Designing a minibinder against a TIGR02301 family protein

The target is a TIGR02301 family protein from Caulobacteraceae, and the sequence used here may be one domain of it. Its binding site is mostly helical, with nonpolar side chains and glycines lying among polar and charged residues.

Target sequence: MIGLLIAAILATQASAGPSPDDAQAQGQAALEGMTKIFTTLGSCERHFTPEQVKGVKRGFTPAAGQAPTPLQAHIAGAYERGKADTSLSAPVCQEMMRLLAEQKKR

The starting design is a minibinder of 79 residues in three helices: DDDEAEKKYQVVMILAEIGEELFDYIVEALAAGPSKEAEKAFKKLEKKHKKIKKLFAKLDKLLDNEKDEKKFEKLLAKN

This is the structural model for those sequences.
């Protein structure tokens, strides 16, 4: 599970300057990565502070008075589906977030 | 068709950019939550949130007809 999440993030990070065929693969990987990350974030929501949850949700919530885009709706759906999975403990959720932060630093 | 191929390429590249910016935003939002230094992080988060909103809008404009929107919705459904 954690290995698949990290692989999805790396695929998103590695999406610089490709050929057309590589671009399609990178777009697919980015979409899969976003879906898996937000499903996992939903599964971890119960372990976050209210401020953290608010911050996370702002990332995919449309502006006031605007309908969600299809991608925003998809991400919100993945997040809500993730809430149904209560198997992830707080330490596991914290560890996954720390690993994601390390990947961001290069 | 060159125009259709170029639009497909642009959609793919904006998806990758949204993914990268949204990932960075989430990492910062989760790291900033309970910290006493959160005010600086909130200011960074507001700027990044505005950038992410513009990227979502840019993608929506690229998918401005029913054919392209339906193709994109099929792609979403696979995930």
């Amino acid at each position: 599970m954690i290995g698949l999440l990290i692989a999805a993030i790396l695929a998103t990070q590695a999406s610089a300057g490709p050929s057309p065929d590589d671009a399609q693969a990178q777009g697919q990987a980015a979409l899969e990565g976003m879906t898996k990350i937000f499903t996992t974030l939903g599964s971890c929501e119960r372990h976050f502070t209210p401020e953290q949850v608010k911050g996370v949700k702002r990332g995919f919530t449309p502006a006031a008075g605007q309908a969600p885009t299809p991608l925003q709706a998809h991400i919100a759906g993945a997040y809500e589906r993730g809430k149904a999975d209560t198997s992830l403990s707080a330490p596991v959720c914290q560890e996954m977030m720390r690993l994601l932060a390390e990947q961001k630093k290069r | 068709d060159d125009d259709e191929a170029e639009k497909k390429y642009q959609v793919v590249m904006i998806l990758a950019e949204i993914g990268e910016e949204l990932f960075d935003y989430i990492v910062e939002a989760l790291a900033a939550g309970p910290s006493k230094e959160a005010e600086k992080a909130f200011k960074k988060l507001e700027k990044k949130h505005k950038k992410i909103k513009k990227l979502f809008a840019k993608l929506d404009k690229l998918l401005d007809n029913e054919k392209d929107e339906k193709k994109f919705e099929k792609l979403l459904a696979k995930n």

The structures here are computed rather than measured, so read every effect on binding as a prediction. Each mutant is made from the best design so far and compared with it, and all mutations are in the binder.

The first mutant, L15→Y + E46→L, is expected to be a much weaker binder than the start. Binder L15, in helix 1, lightly contacts target G27, A30, M34 and L71, while binder E46, in helix 2, forms a salt bridge with target R58. The mutant cannot be placed reliably on the target. Tyrosine may crowd the first site, and leucine cannot keep the salt bridge, but the pair does not separate these effects.

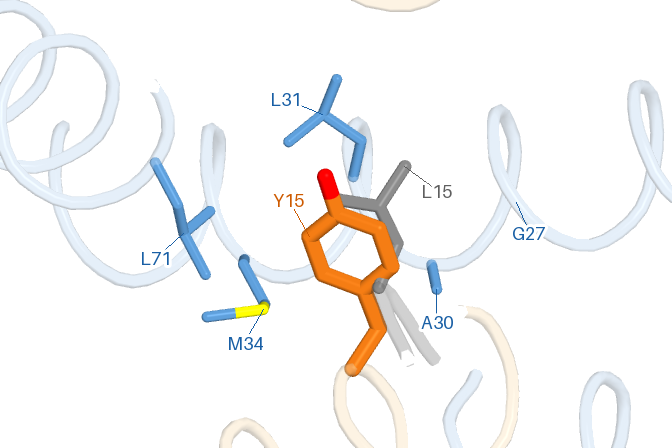
L15→Y near target G27, A30, M34 and L71, with the old side chain gray, the new one orange and target residues blue. Throughout, dashed lines are the polar contacts of just the one model drawn; a bond that most other predictions lack is treated as absent in the text.

L15→F alone also gives a much weaker predicted binder, with no dependable model of the complex. Phenylalanine is nonpolar like leucine, so the likely trouble is fitting a rigid ring beside target G27 and A30. A side chain that makes only light contact need not have room to grow.

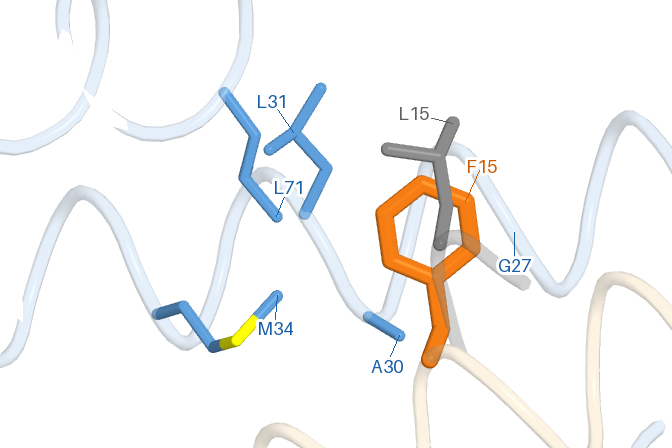
L15→F beside target G27, A30, L31, M34 and L71.

With Y25→R, the design is expected to bind much more weakly. Binder Y25, in helix 1, lies against target G55, R58 and G59 and hydrogen bonds to the backbone of G55. Glycines leave a helix surface open to a flat ring. Arginine probably covers it poorly and brings positive charge toward target R58, although the mutant's placement is too uncertain to confirm this.

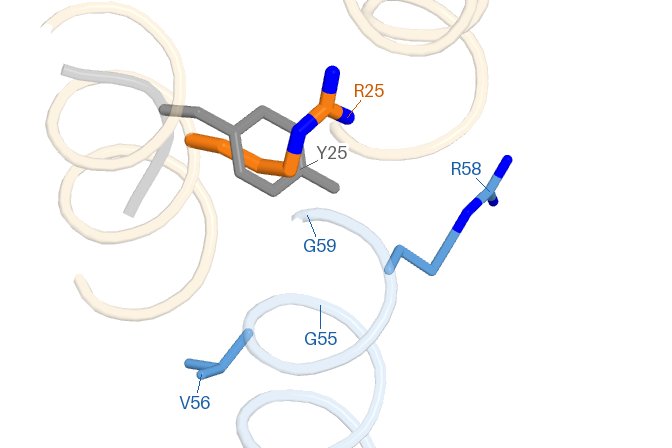
Y25→R with target G55, V56, R58 and G59.

L30→S + P34→S is predicted to be a much weaker binder. Binder L30, late in helix 1, nestles among target F48, Q52, V56 and M97, whereas the binder's loop residue P34 only grazes target Q52. No trustworthy complex emerges. Serine would leave that largely nonpolar patch uncovered, but losing proline could also loosen the loop.

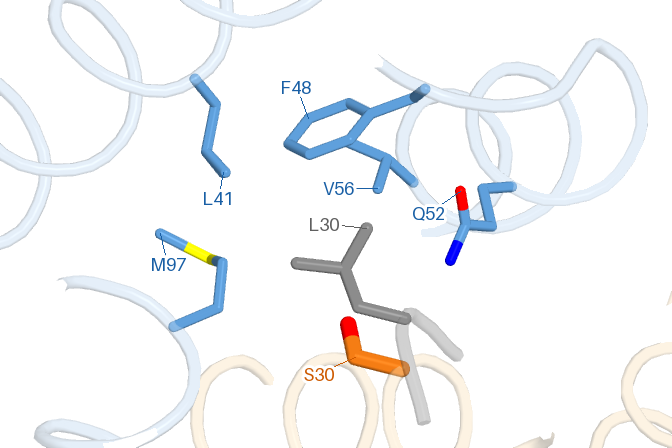
L30→S, laid onto the earlier design's pose, among target L41, F48, Q52, V56 and M97.

Next, I26→V + G33→P is expected to bind about as well as the start, which remains the best design so far. In helix 1, the shorter valine keeps isoleucine's contacts with target F38 and L41 but loses V56. In the loop, proline gives up glycine's faint contact with target Q52. Together these losses seem to cost little.

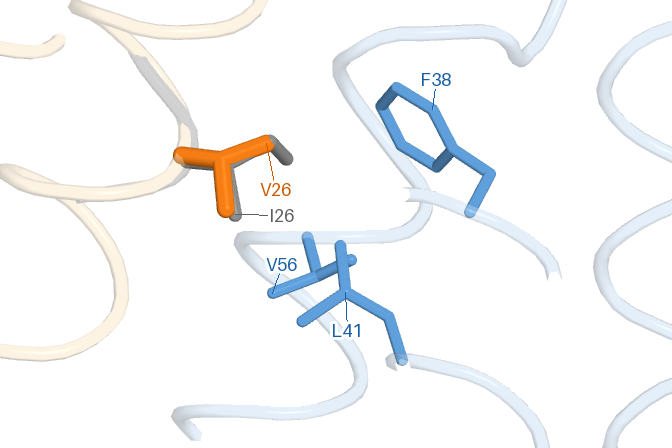
I26→V facing target F38, L41 and V56.

A much weaker binder is expected from Y9→L + L76→V. Binder Y9, in helix 1, brushes target P18 and A23, and binder L76, in helix 3, rests against target L31, P70, L71 and H74. Both replacements are smaller, and valine is less suited to a helix than leucine. Either mutation could matter, and there is no reliable bound structure to inspect.

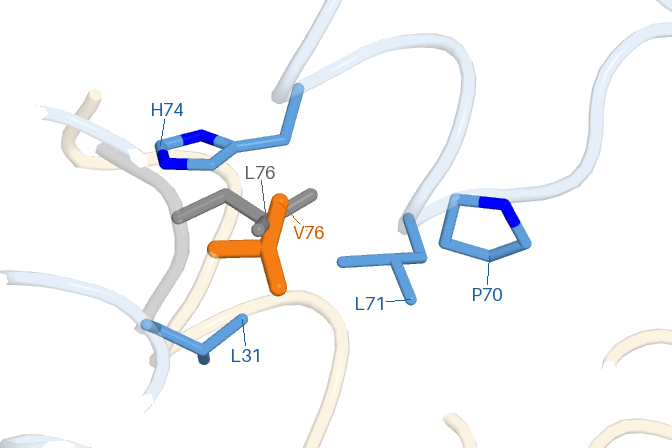
L76→V near target L31, P70, L71 and H74.

L15→F + I52→V is expected to be a much weaker binder. Binder I52, in helix 2, only just reaches target G59, and the mutant's contacts cannot be assigned with confidence. The phenylalanine near target G27 and A30 is damaging enough alone, so this result says little about the valine.

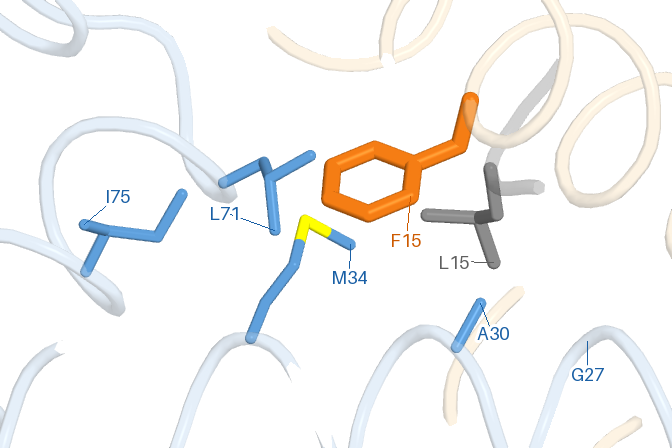
L15→F, laid onto the earlier design's pose, beside target G27, A30, M34, L71 and I75.

V12→F is expected to be a much stronger binder and becomes the best design so far. Valine at this helix 1 position contacts only target A23, while phenylalanine spreads across target A23, Q24, G27 and Q28. The ring probably benefits from the open surface left by alanine and glycine. Nearby, binder Y9 gains a hydrogen bond to the backbone of target P18 and a contact with P20, and binder M13 meets target A23.

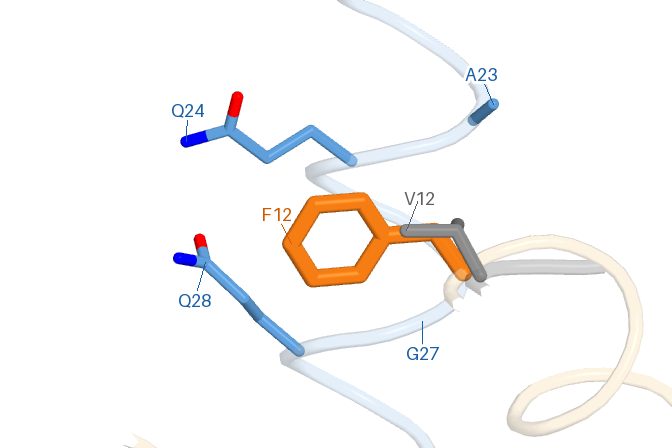
V12→F alongside target A23, Q24, G27 and Q28.

E28→D leaves predicted binding about the same and is not kept. Either acid at this helix 1 position forms a salt bridge with target K104, suggesting that side-chain length matters little here. Elsewhere, binder K53 gains a hydrogen bond to the backbone of target T61, while binder K48 approaches the like charge of target K104.

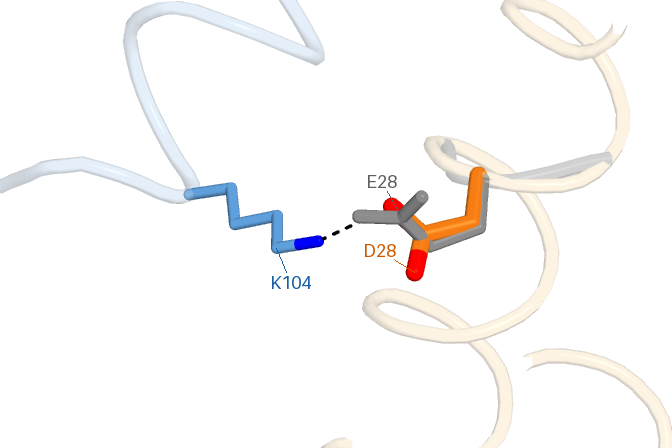
E28→D next to target K104.

For A29→K + L76→H, the expectation is a much weaker binder, and no convincing bound arrangement is found. Binder A29, in helix 1, sits against target G55, where a long, charged lysine may not fit. Histidine replaces leucine with a polar ring beside target L31, P70 and L71. Either or both could be responsible.

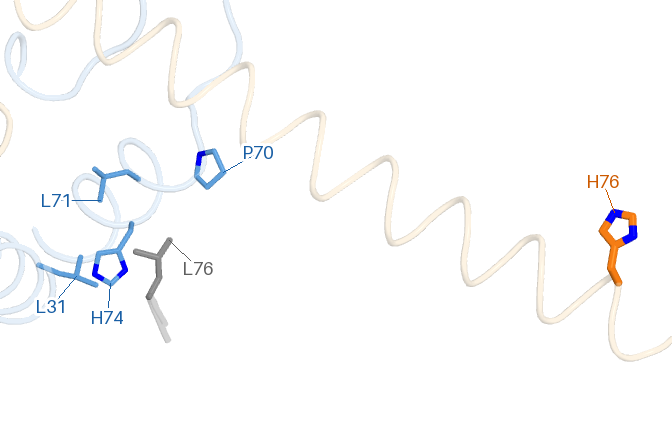
L76→H, laid onto the earlier design's pose, near target L31, P70, L71 and H74.

The single mutation L76→F is predicted to make a much weaker binder. Phenylalanine retains target L31 and H74 but loses P70 and L71. Binder L75 and N79 also lose target L31, and binder L22 loses target M34. The larger ring appears to shift the surrounding interface, so being nonpolar is evidently not enough here.

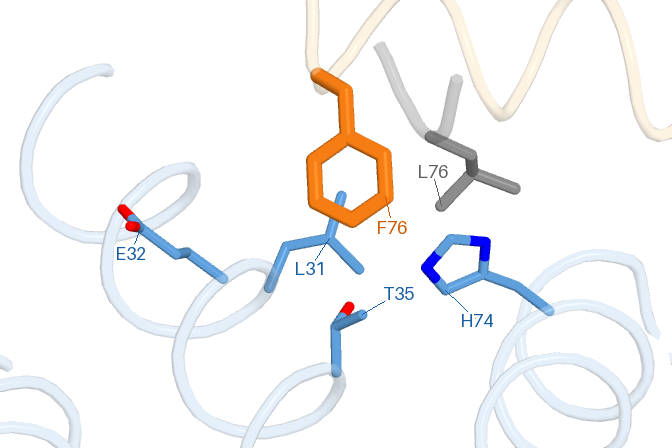
L76→F, with the old binder laid onto the new pose, near target L31, E32, T35 and H74.

A32→I yields a stronger predicted binder and is carried forward with F12. Alanine in this loop has no consistent target contact, whereas isoleucine reaches target E51, plausibly lying along the carbon portion of the glutamate. Binder F42 also gains contact with that residue, while binder A29 and L30 meet target V56 and L41, respectively. The benefit may come from a closer fit across this region.

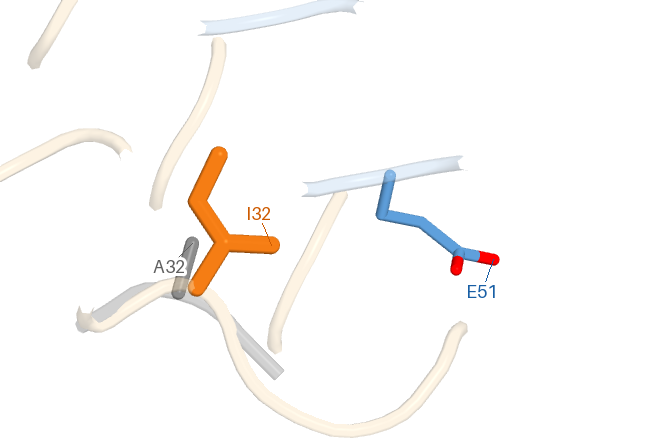
A32→I beside target E51.

Made alone, I26→V is expected to be an equally good binder and is not retained. Valine again holds target F38 and L41 while losing V56, and binder Y25 no longer rests on target R58. This position seems to tolerate a slightly smaller branched side chain.

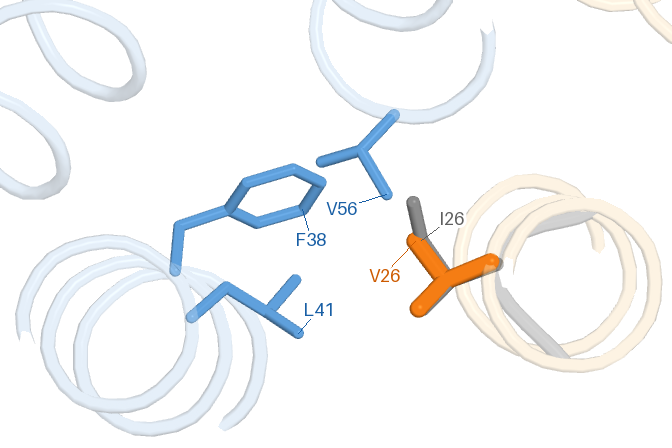
I26→V with target F38, L41 and V56.

G33→P by itself brings no clear change in expected binding, so glycine stays. The glycine has no lasting target contact in this design, and proline only skims target E51, apparently adding little to the interface.

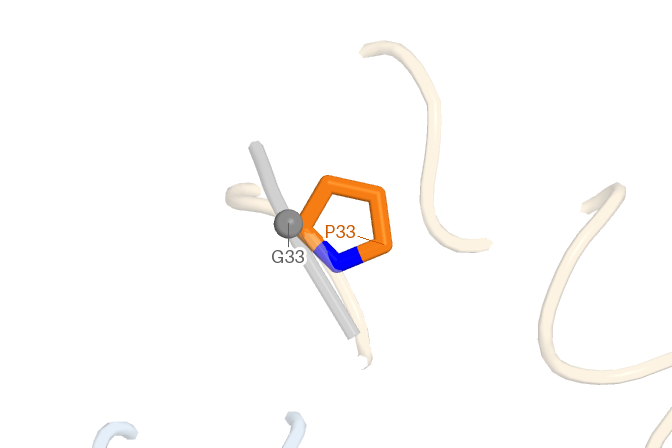
G33→P, with no target residue close enough to be drawn.

G33→P + K53→L is expected to be a stronger binder, and both mutations join the best design so far. Proline again skims target E51. In helix 2, binder K53 lightly touches target A63, and leucine extends this light contact to target T61 and Q72. Binder F42 gains target G55, while binder Y25 loses target R58. Since proline alone is neutral, leucine probably supplies the gain, alone or in cooperation with it. These small contact changes do not fully explain the result.

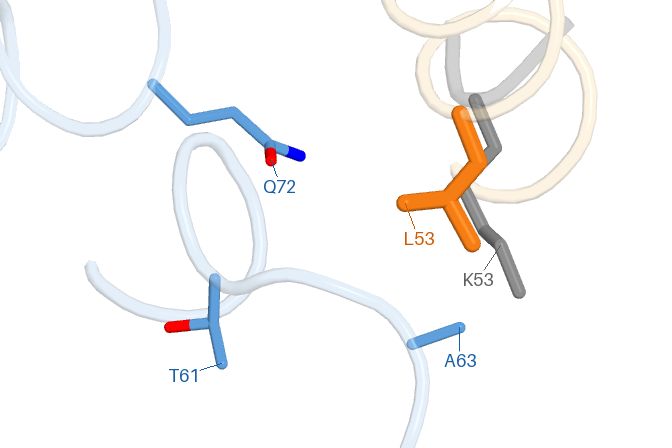
K53→L near target T61, A63 and Q72.

D24→W + F42→Q is expected to be a weaker binder. In helix 1, tryptophan trades aspartate's salt bridge to target K104 for contact with target Q103. In helix 2, binder F42 covers target K54, G55 and R58, but glutamine only grazes R58. Binder F23 and V27 lose some contact too, and new contacts from binder L30 and L76 apparently do not compensate. The cost could lie in the lost charge pair, the lost ring or both.

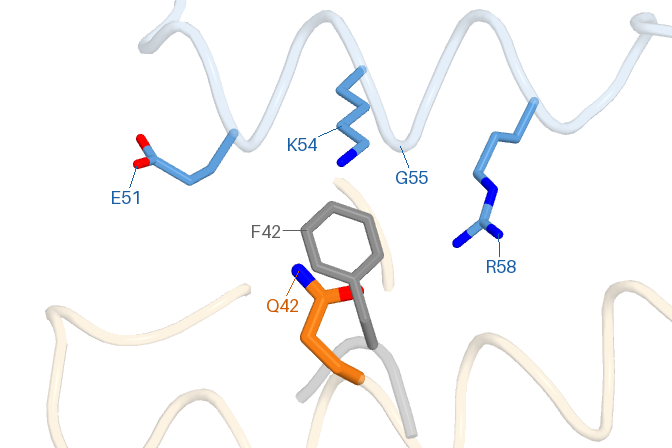
F42→Q with target E51, K54, G55 and R58.

With E73→G, expected binding is essentially unchanged, and the mutation is dropped. Binder E73, in helix 3, has only a glancing contact with target P70, which glycine loses. That contact probably contributes little.

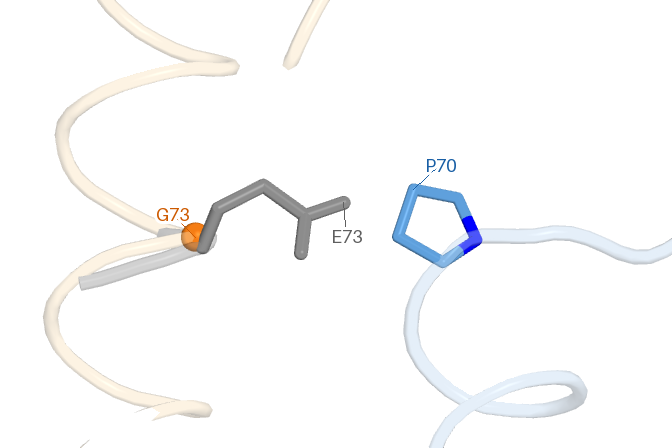
E73→G near target P70.

S35→H is expected to be neither a stronger nor a weaker binder and is not kept. The binder's loop serine makes a backbone hydrogen bond with target E51, which histidine merely brushes. The bond seems dispensable, perhaps because water can replace it.

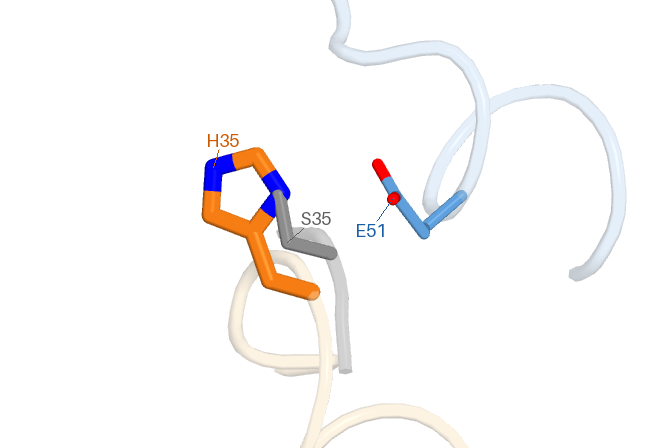
S35→H beside target E51.

The best design overall carries V12→F + A32→I + G33→P + K53→L. Its interface is modeled with confidence, and it is expected to be a much stronger binder than the start.

Final sequence: DDDEAEKKYQVFMILAEIGEELFDYIVEALAIPPSKEAEKAFKKLEKKHKKILKLFAKLDKLLDNEKDEKKFEKLLAKN

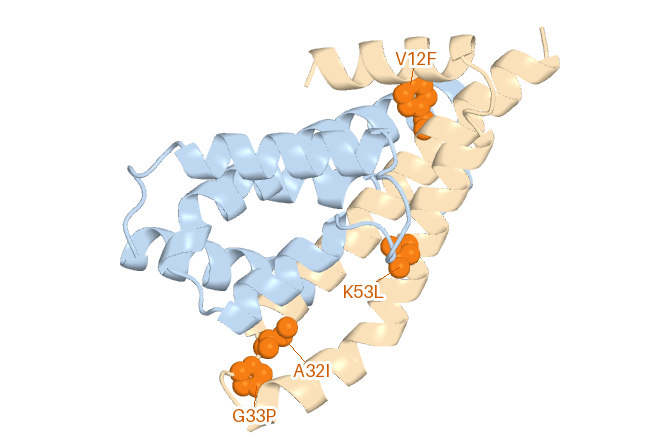
The final complex, with the target pale blue, the binder pale orange and side chains that differ from the start as orange spheres.

The predictions favor a binder that lays a largely nonpolar face of helix 1 along this target. Binder L22, F23, I26, V27 and L30 cover the patch around target F38, L41, V56 and L100, with valine also tolerated at position 26. Aromatic rings suit the surfaces around target G27 and G55, with phenylalanine at binder position 12, tyrosine at 25 and, less certainly, phenylalanine at 42. Binder F56 and F72 meet target L71, and binder D24 and E28 pair with target K104. At the edges, the predictions favor isoleucine at binder position 32, and leucine at 53 alongside proline at 33.

They disfavor rings in place of the binder's leucines at 15 and 76, and arginine at 25. Lysine at 29, serine at 30 and glutamine at 42 are also suspect, though each appears only with a second mutation. Added bulk seems to help where it reaches uncovered target surface and to hurt where a leucine already fits.